Variants of a nanobody against an HTH cro/C1-type domain-containing protein

The starting design was a nanobody (VHH) that could not be placed with confidence on its target, an HTH cro/C1-type domain-containing protein from Pseudomonadota. All structures and outcomes here were computed rather than measured, with each effect judged by comparing predicted interfaces.

Target sequence: MSALIQDSPSPDIVLAKAVLAAREQLGMTQQELADIVGVDRSAVSRWKGAGLRVNSKTGELALLLVRIYRALFALFGGNLEDMRHFLRTDNHHLGGVPLQLMEQVQGLVQVVEYLDAIRGKV

Starting nanobody: EVQLVESGGGLVQPGGSLRLSCAASGFTFSNYYMSWVRQAPGKGLEWIGRISRSGKASYNPSLKSLVTISRDNSKNTLYLQMNSLRAEDTATYYCAREVHRYQESGDDDIVERDYWGQGTTVTVSS

Predicted structure:
Amino acid sequence: MSALIQDSPSPDIVLAKAVLAAREQLGMTQQELADIVGVDRSAVSRWKGAGLRVNSKTGELALLLVRIYRALFALFGGNLEDMRHFLRTDNHHLGGVPLQLMEQVQGLVQVVEYLDAIRGKV
Amino acid sequence: EVQLVESGGGLVQPGGSLRLSCAASGFTFSNYYMSWVRQAPGKGLEWIGRISRSGKASYNPSLKSLVTISRDNSKNTLYLQMNSLRAEDTATYYCAREVHRYQESGDDDIVERDYWGQGTTVTVSS
Repeated sequence: MSALIQDSPSPDIVLAKAVLAAREQLGMTQQELADIVGVDRSAVSRWKGAGLRVNSKTGELALLLVRIYRALFALFGGNLEDMRHFLRTDNHHLGGVPLQLMEQVQGLVQVVEYLDAIRGKV
Repeated sequence: EVQLVESGGGLVQPGGSLRLSCAASGFTFSNYYMSWVRQAPGKGLEWIGRISRSGKASYNPSLKSLVTISRDNSKNTLYLQMNSLRAEDTATYYCAREVHRYQESGDDDIVERDYWGQGTTVTVSS
């Protein structure tokens, strides 16, 4: 009796793909992504091949960014223009431009919490 | 109209320190990356560094230990702190506004410095 063996990609590779896909869909520059997750822009260029360590501070910030992307996708029905507009437009409830607030850990968490709240995710 | 005005240049002795300022007007300063660039007499432009909208700086590796870039978005002002100045730091120092353009193919960003100040001259001399 053979066990079912599941050959899954490394979690680090999965995270890197998710973050880079989110960057593309949200229309973020590599510099903006680097500023949000706290790395040099050159590190972003290497993630495609080397992956992004899930078990790291950078990985934790990247997971929050992916969560923001998924929340925006759900909120705006996948409309990229509306999702990109949200990130770049002053938001009175957040007290600033979301993409700029996200450069600080506190602001990144605030954006996650805001989006969760307006989606009804208490 | 977009304006960038540098100040704080002048004569300084070797080993000295100097803080340059760049006053910005005519645009929403807090929405832009900003940079410092210098040009020594008879030489080309040398990029010093840039600073993100929220104040995260990155530097030319050859100058990293000598300079600190900061900004005060409430005052629309960009700063360059220079320490341990040497004769080779004699130059005209410019601030510039940067626009970083997204590339869909995963290519590196396109960086454009679309507006420049007139510069402030720093002379390091005994």

Residues are numbered sequentially along each chain, not by an antibody numbering scheme. Each variant added one mutation to the best design so far.

S105I, in the binder's CDR3, gave a poorer predicted binder than the starting design and was dropped. A small hydroxyl side chain became a branched hydrophobic one, but neither design had a reliable pose, so no contact could explain the decline.

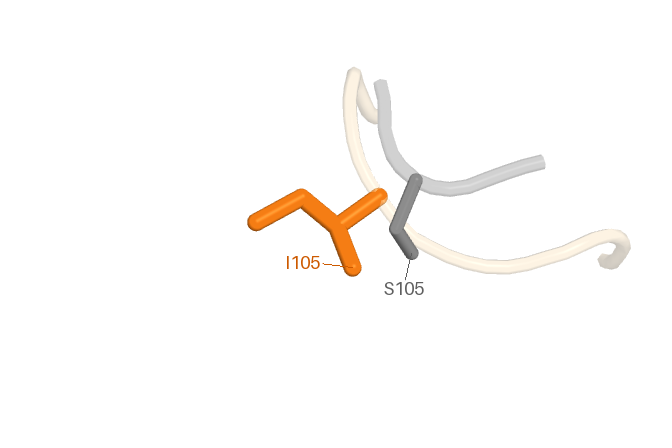
Close-up of S105I, with the old side chain gray and the new one orange; target residues, blue when shown, are too distant to be drawn. Dashes in these pictures mark polar contacts in a single prediction; the discussion ignores those that don't recur across predictions.

E104Y, next door in CDR3, also yielded a poorer predicted binder than the start. Exchanging a negative charge for an aromatic ring left the placement uncertain and the result unexplained, and the starting design was retained.

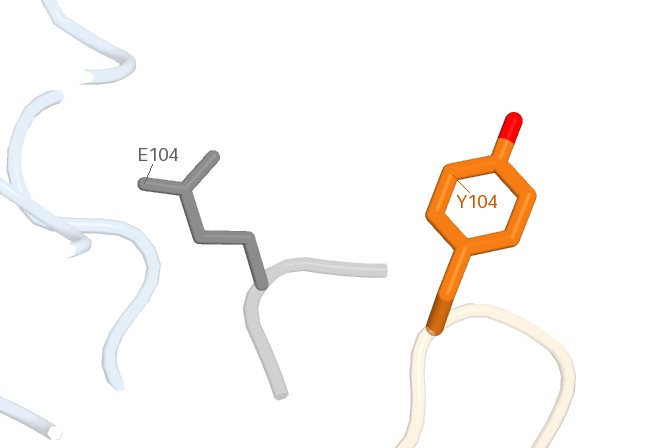
E104Y, with the old binder laid onto the new pose and no target residue near enough to draw.

With Y102M in CDR3, the nanobody became a better predicted binder, and this variant replaced the start as the best design so far. It now had a credible pose, in which M102 lay against target E24, G27, M28 and T29, where a helix runs into a loop. Flexible methionine may have fitted this surface more easily than a rigid ring, although the tyrosine had no reliable contacts for comparison.

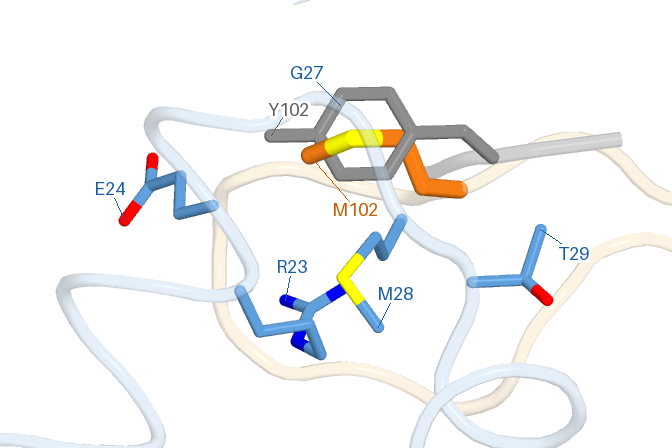
Y102M beside target R23, E24, G27, M28 and T29.

The CDR3 variant D108Q was a poorer predicted binder than the Y102M design and was set aside. The aspartate had formed a salt bridge with target R41, whereas neutral glutamine only grazed target Q30. Binder D107 gained a backbone hydrogen bond to Q30, but M102 lost its packing against target T29. Removal of the charge pair was the likeliest cost.

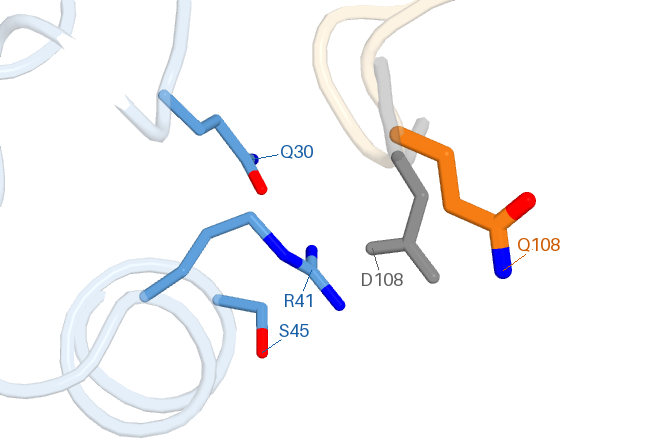
D108Q with target Q30, R41 and S45.

Q103W, also in CDR3, produced a poorer predicted binder and was not kept. The glutamine had just reached target R23, while the tryptophan found no consistent partner. Binder D107 again gained a backbone hydrogen bond to target Q30, and binder E104 no longer sat near the like-charged target E24. These apparent benefits may have been outweighed by the loss of packing between binder M102 and target T29.

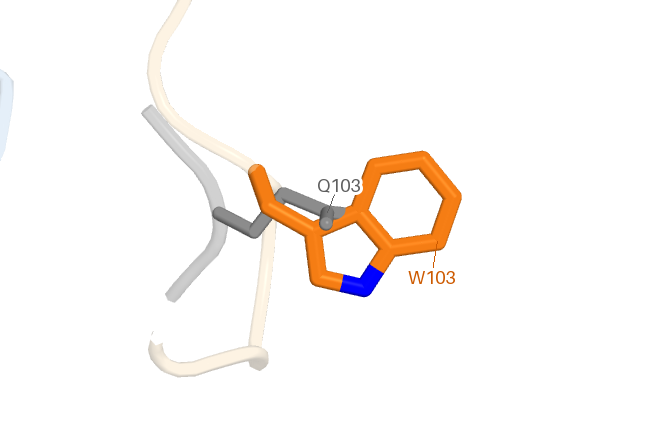
Close-up of Q103W, with no target residue within drawing distance.

D108W made a far poorer predicted binder than the Y102M design, which stayed in place. The salt bridge to target R41 was gone, and the nanobody no longer had a dependable pose. Both replacements at this CDR3 position removed the charge, and the larger penalty here suggested that bulk was an additional problem.

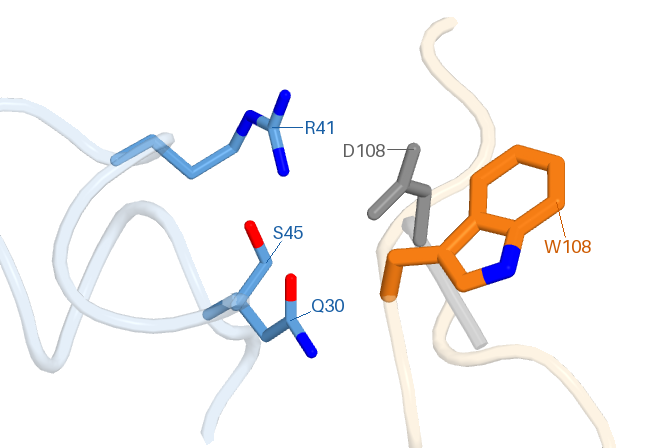
The D108W variant laid onto the earlier design's pose, with target Q30, R41 and S45.

In CDR1, N31L resulted in a poorer predicted binder and was discarded. Asparagine and leucine each made only glancing contact with target Q100, so the contacts did not account for the preference for the polar amide.

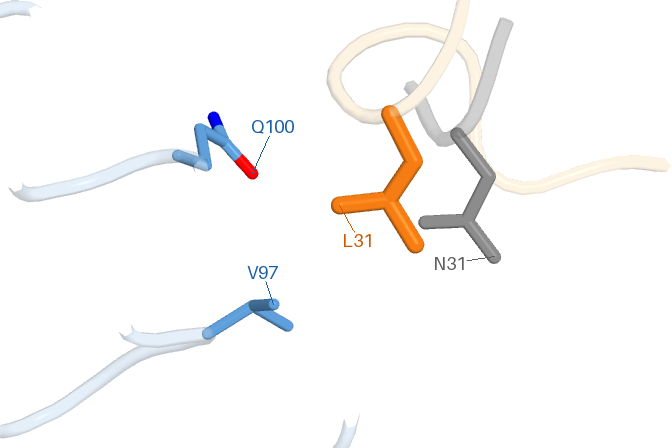
N31L near target V97 and Q100.

The CDR3 mutation D109T left a far poorer predicted binder and was rejected. The aspartate had rested against target T29 and Q30 and hydrogen-bonded to the backbone of Q30 and Q31. With threonine, the pose became uncertain. A carboxylate suits the exposed backbone NH groups at the start of a helix, a role that short, neutral threonine probably could not fill.

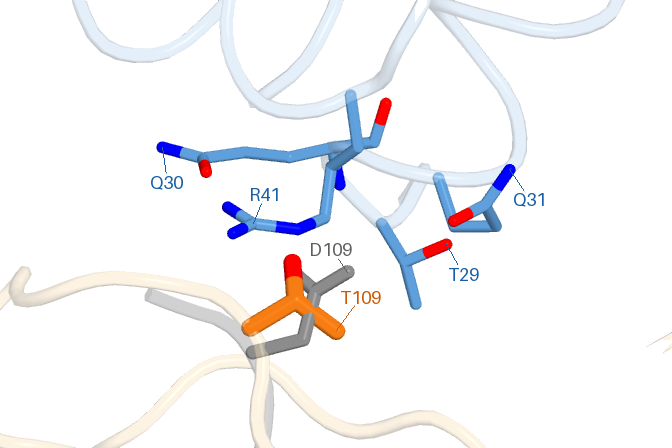
The D109T variant laid onto the earlier design's pose, with target T29, Q30, Q31 and R41.

S52I, in CDR2, likewise gave a far poorer predicted binder, leaving Y102M as the best design so far. The serine had hydrogen-bonded to target E103, and the isoleucine variant could not be reliably positioned. Isoleucine's side chain has no donor to offer a carboxylate, and its larger size may also have mattered.

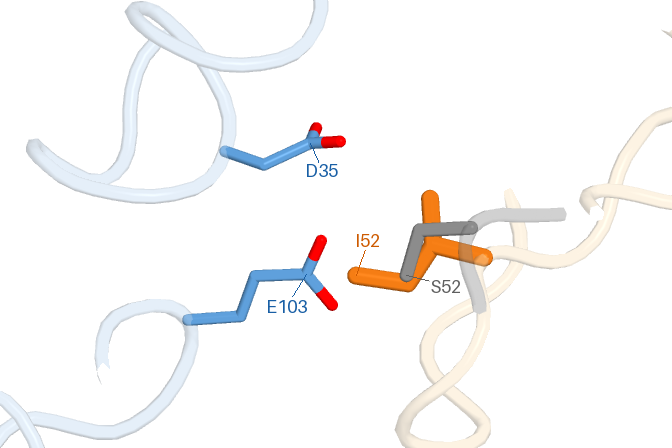
S52I with target D35 and E103.

R53Y, at the next CDR2 position, made a far better predicted binder and was carried forward with Y102M. The arginine had formed a salt bridge with target E32 and touched Q100, but it also lay close to the positive target R88. Tyrosine hydrogen-bonded to E32 and packed against target E32, Q100 and E103, while binder S54 gained a backbone hydrogen bond to E103. Relief of repulsion and broader packing apparently more than repaid the lost salt bridge.

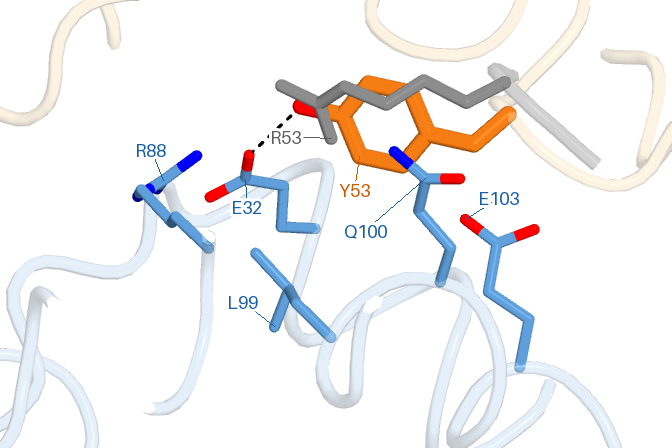
R53Y among target E32, R88, L99, Q100 and E103.

Compared with Y102M/R53Y, the CDR1 variant Y33S was a far poorer predicted binder and went no further. The tyrosine had covered target Q31, E32 and D35 and hydrogen-bonded to D35. With serine there was no trustworthy pose. Keeping a hydroxyl seemed insufficient without the ring that gave it reach and supplied a packing surface.

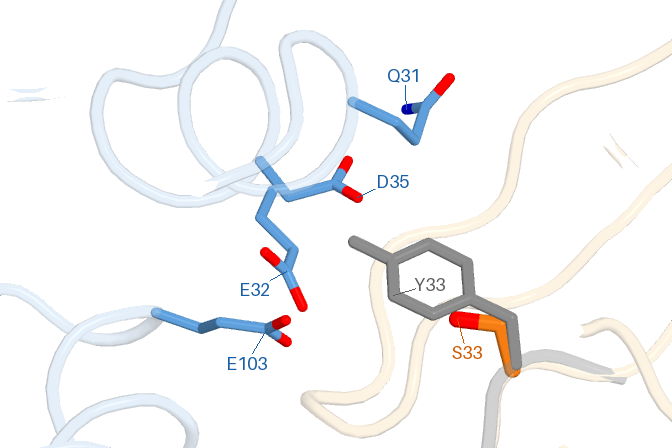
The Y33S variant laid onto the earlier design's pose, with target Q31, E32, D35 and E103.

R50L in CDR2 yielded a better predicted binder, making Y102M/R53Y/R50L the best design so far. Both side chains packed against target Q31, and the contact changes appeared in CDR3 instead. Binder D108 gained hydrogen bonds to target Q30 and S45, and D109 gained a salt bridge with target R23. In exchange, M102 lost contact with target M28 and T29, and binder G106 lost a backbone hydrogen bond to Q30. The smaller, uncharged leucine may have helped indirectly by letting CDR3 settle differently.

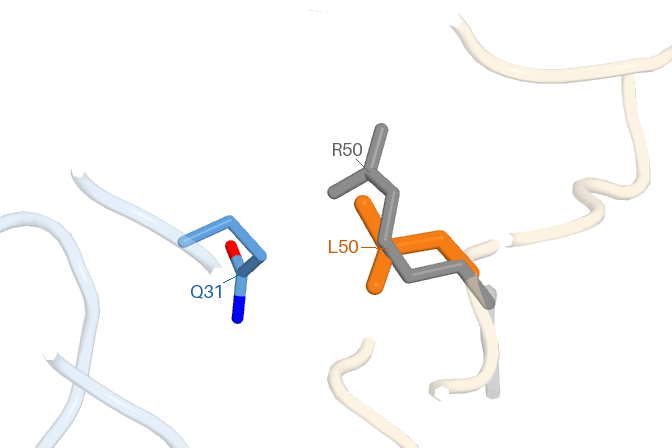
R50L next to target Q31.

Against this design, the CDR3 variant G106W was a far poorer predicted binder and was dropped. Glycine's backbone hydrogen bond to target K48 gave way to tryptophan packing against target L20 and K48. Binder S52 also gained contact with target D35, and M102 with target M28 and T29. However, binder D108 lost its hydrogen bonds to target Q30 and S45, and binder S30 lost its backbone bond to target Q100. The added packing seemed not to compensate for these polar contacts, perhaps because the loop's shape depended on glycine.

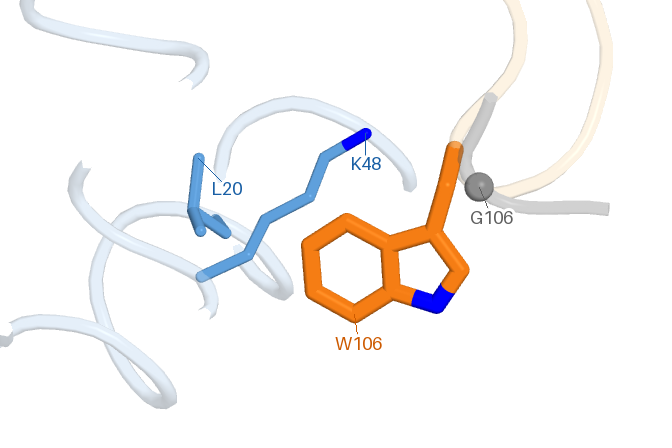
G106W with target L20 and K48.

D109Y in CDR3 also gave a far poorer predicted binder and was not retained. By then the aspartate paired with target R23, lay against Q30 and bonded to its backbone, and used its own backbone to bond to target Q30 and R41. Tyrosine left the nanobody without a secure placement. Together with D109T, this pointed to a need for the compact carboxylate, since neither a small nor a large neutral residue could stand in for it.

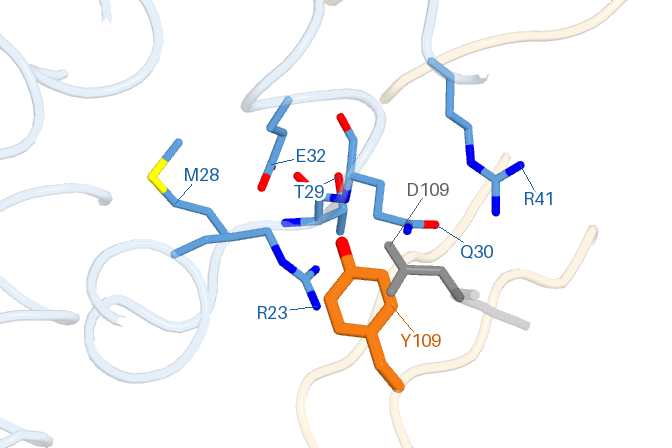
The D109Y variant laid onto the earlier design's pose, with target R23, M28, T29, Q30, E32 and R41.

With S52H in CDR2, the nanobody was a far poorer predicted binder, so serine was kept. Histidine preserved a hydrogen bond to target E103 and added packing against it, and binder D109 gained contact with target T29. Yet in CDR1, S30 and N31 lost their hydrogen bonds to target Q100, and Y33 lost its packing against target E32. Alongside S52I, this suggested that position 52 needed to stay small, even when a larger residue could supply the hydrogen bond.

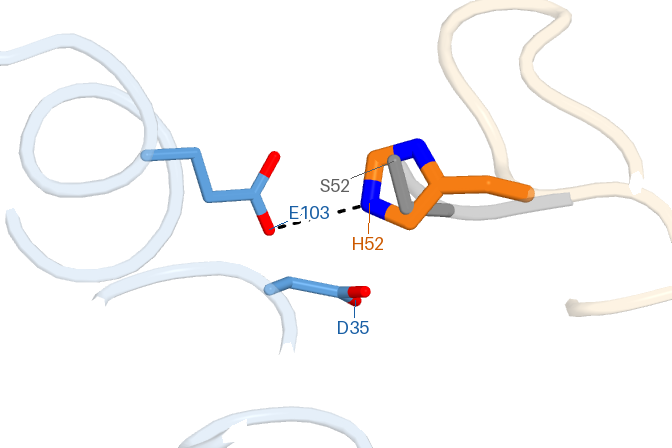
S52H with target D35 and E103.

The best design overall was R50L/R53Y/Y102M, a far better predicted binder than the start, with a confidently modelled interface.

Final nanobody: EVQLVESGGGLVQPGGSLRLSCAASGFTFSNYYMSWVRQAPGKGLEWIGLISYSGKASYNPSLKSLVTISRDNSKNTLYLQMNSLRAEDTATYYCAREVHRMQESGDDDIVERDYWGQGTTVTVSS

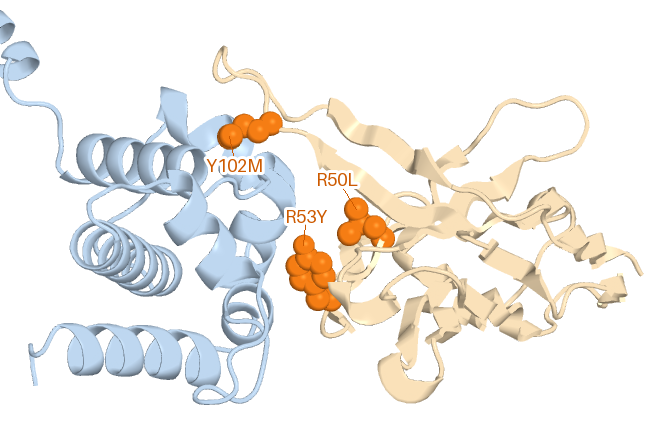
The whole final complex, with the target pale blue, the binder pale orange and the side chains that differ from the start as orange spheres.

The predictions favored a binder that met this largely polar site with hydrogen bonds and well-placed tyrosines. In CDR1 and CDR2, they favored Y33 across target Q31, E32 and D35, and Y53 spanning target E32, Q100 and E103. Position 52 was best served by a small hydrogen-bonding serine, which engaged target E103 along with binder S54 and K56, while binder S30 and N31 bonded to target Q100. Leucine was preferred to arginine at binder position 50.

In CDR3, the predictions favored flexible M102 against target R23 and E24, glycine at 106 beside target K48, D108 bonding to target Q30 and S45, and D109 engaging target R23 and the Q30 backbone. They argued against neutralizing either aspartate, removing the ring at 33, enlarging positions 52 or 106, or placing a positive charge near target R88. Nor did they reward the more hydrophobic side chains tried at binder positions 31 and 103 to 105.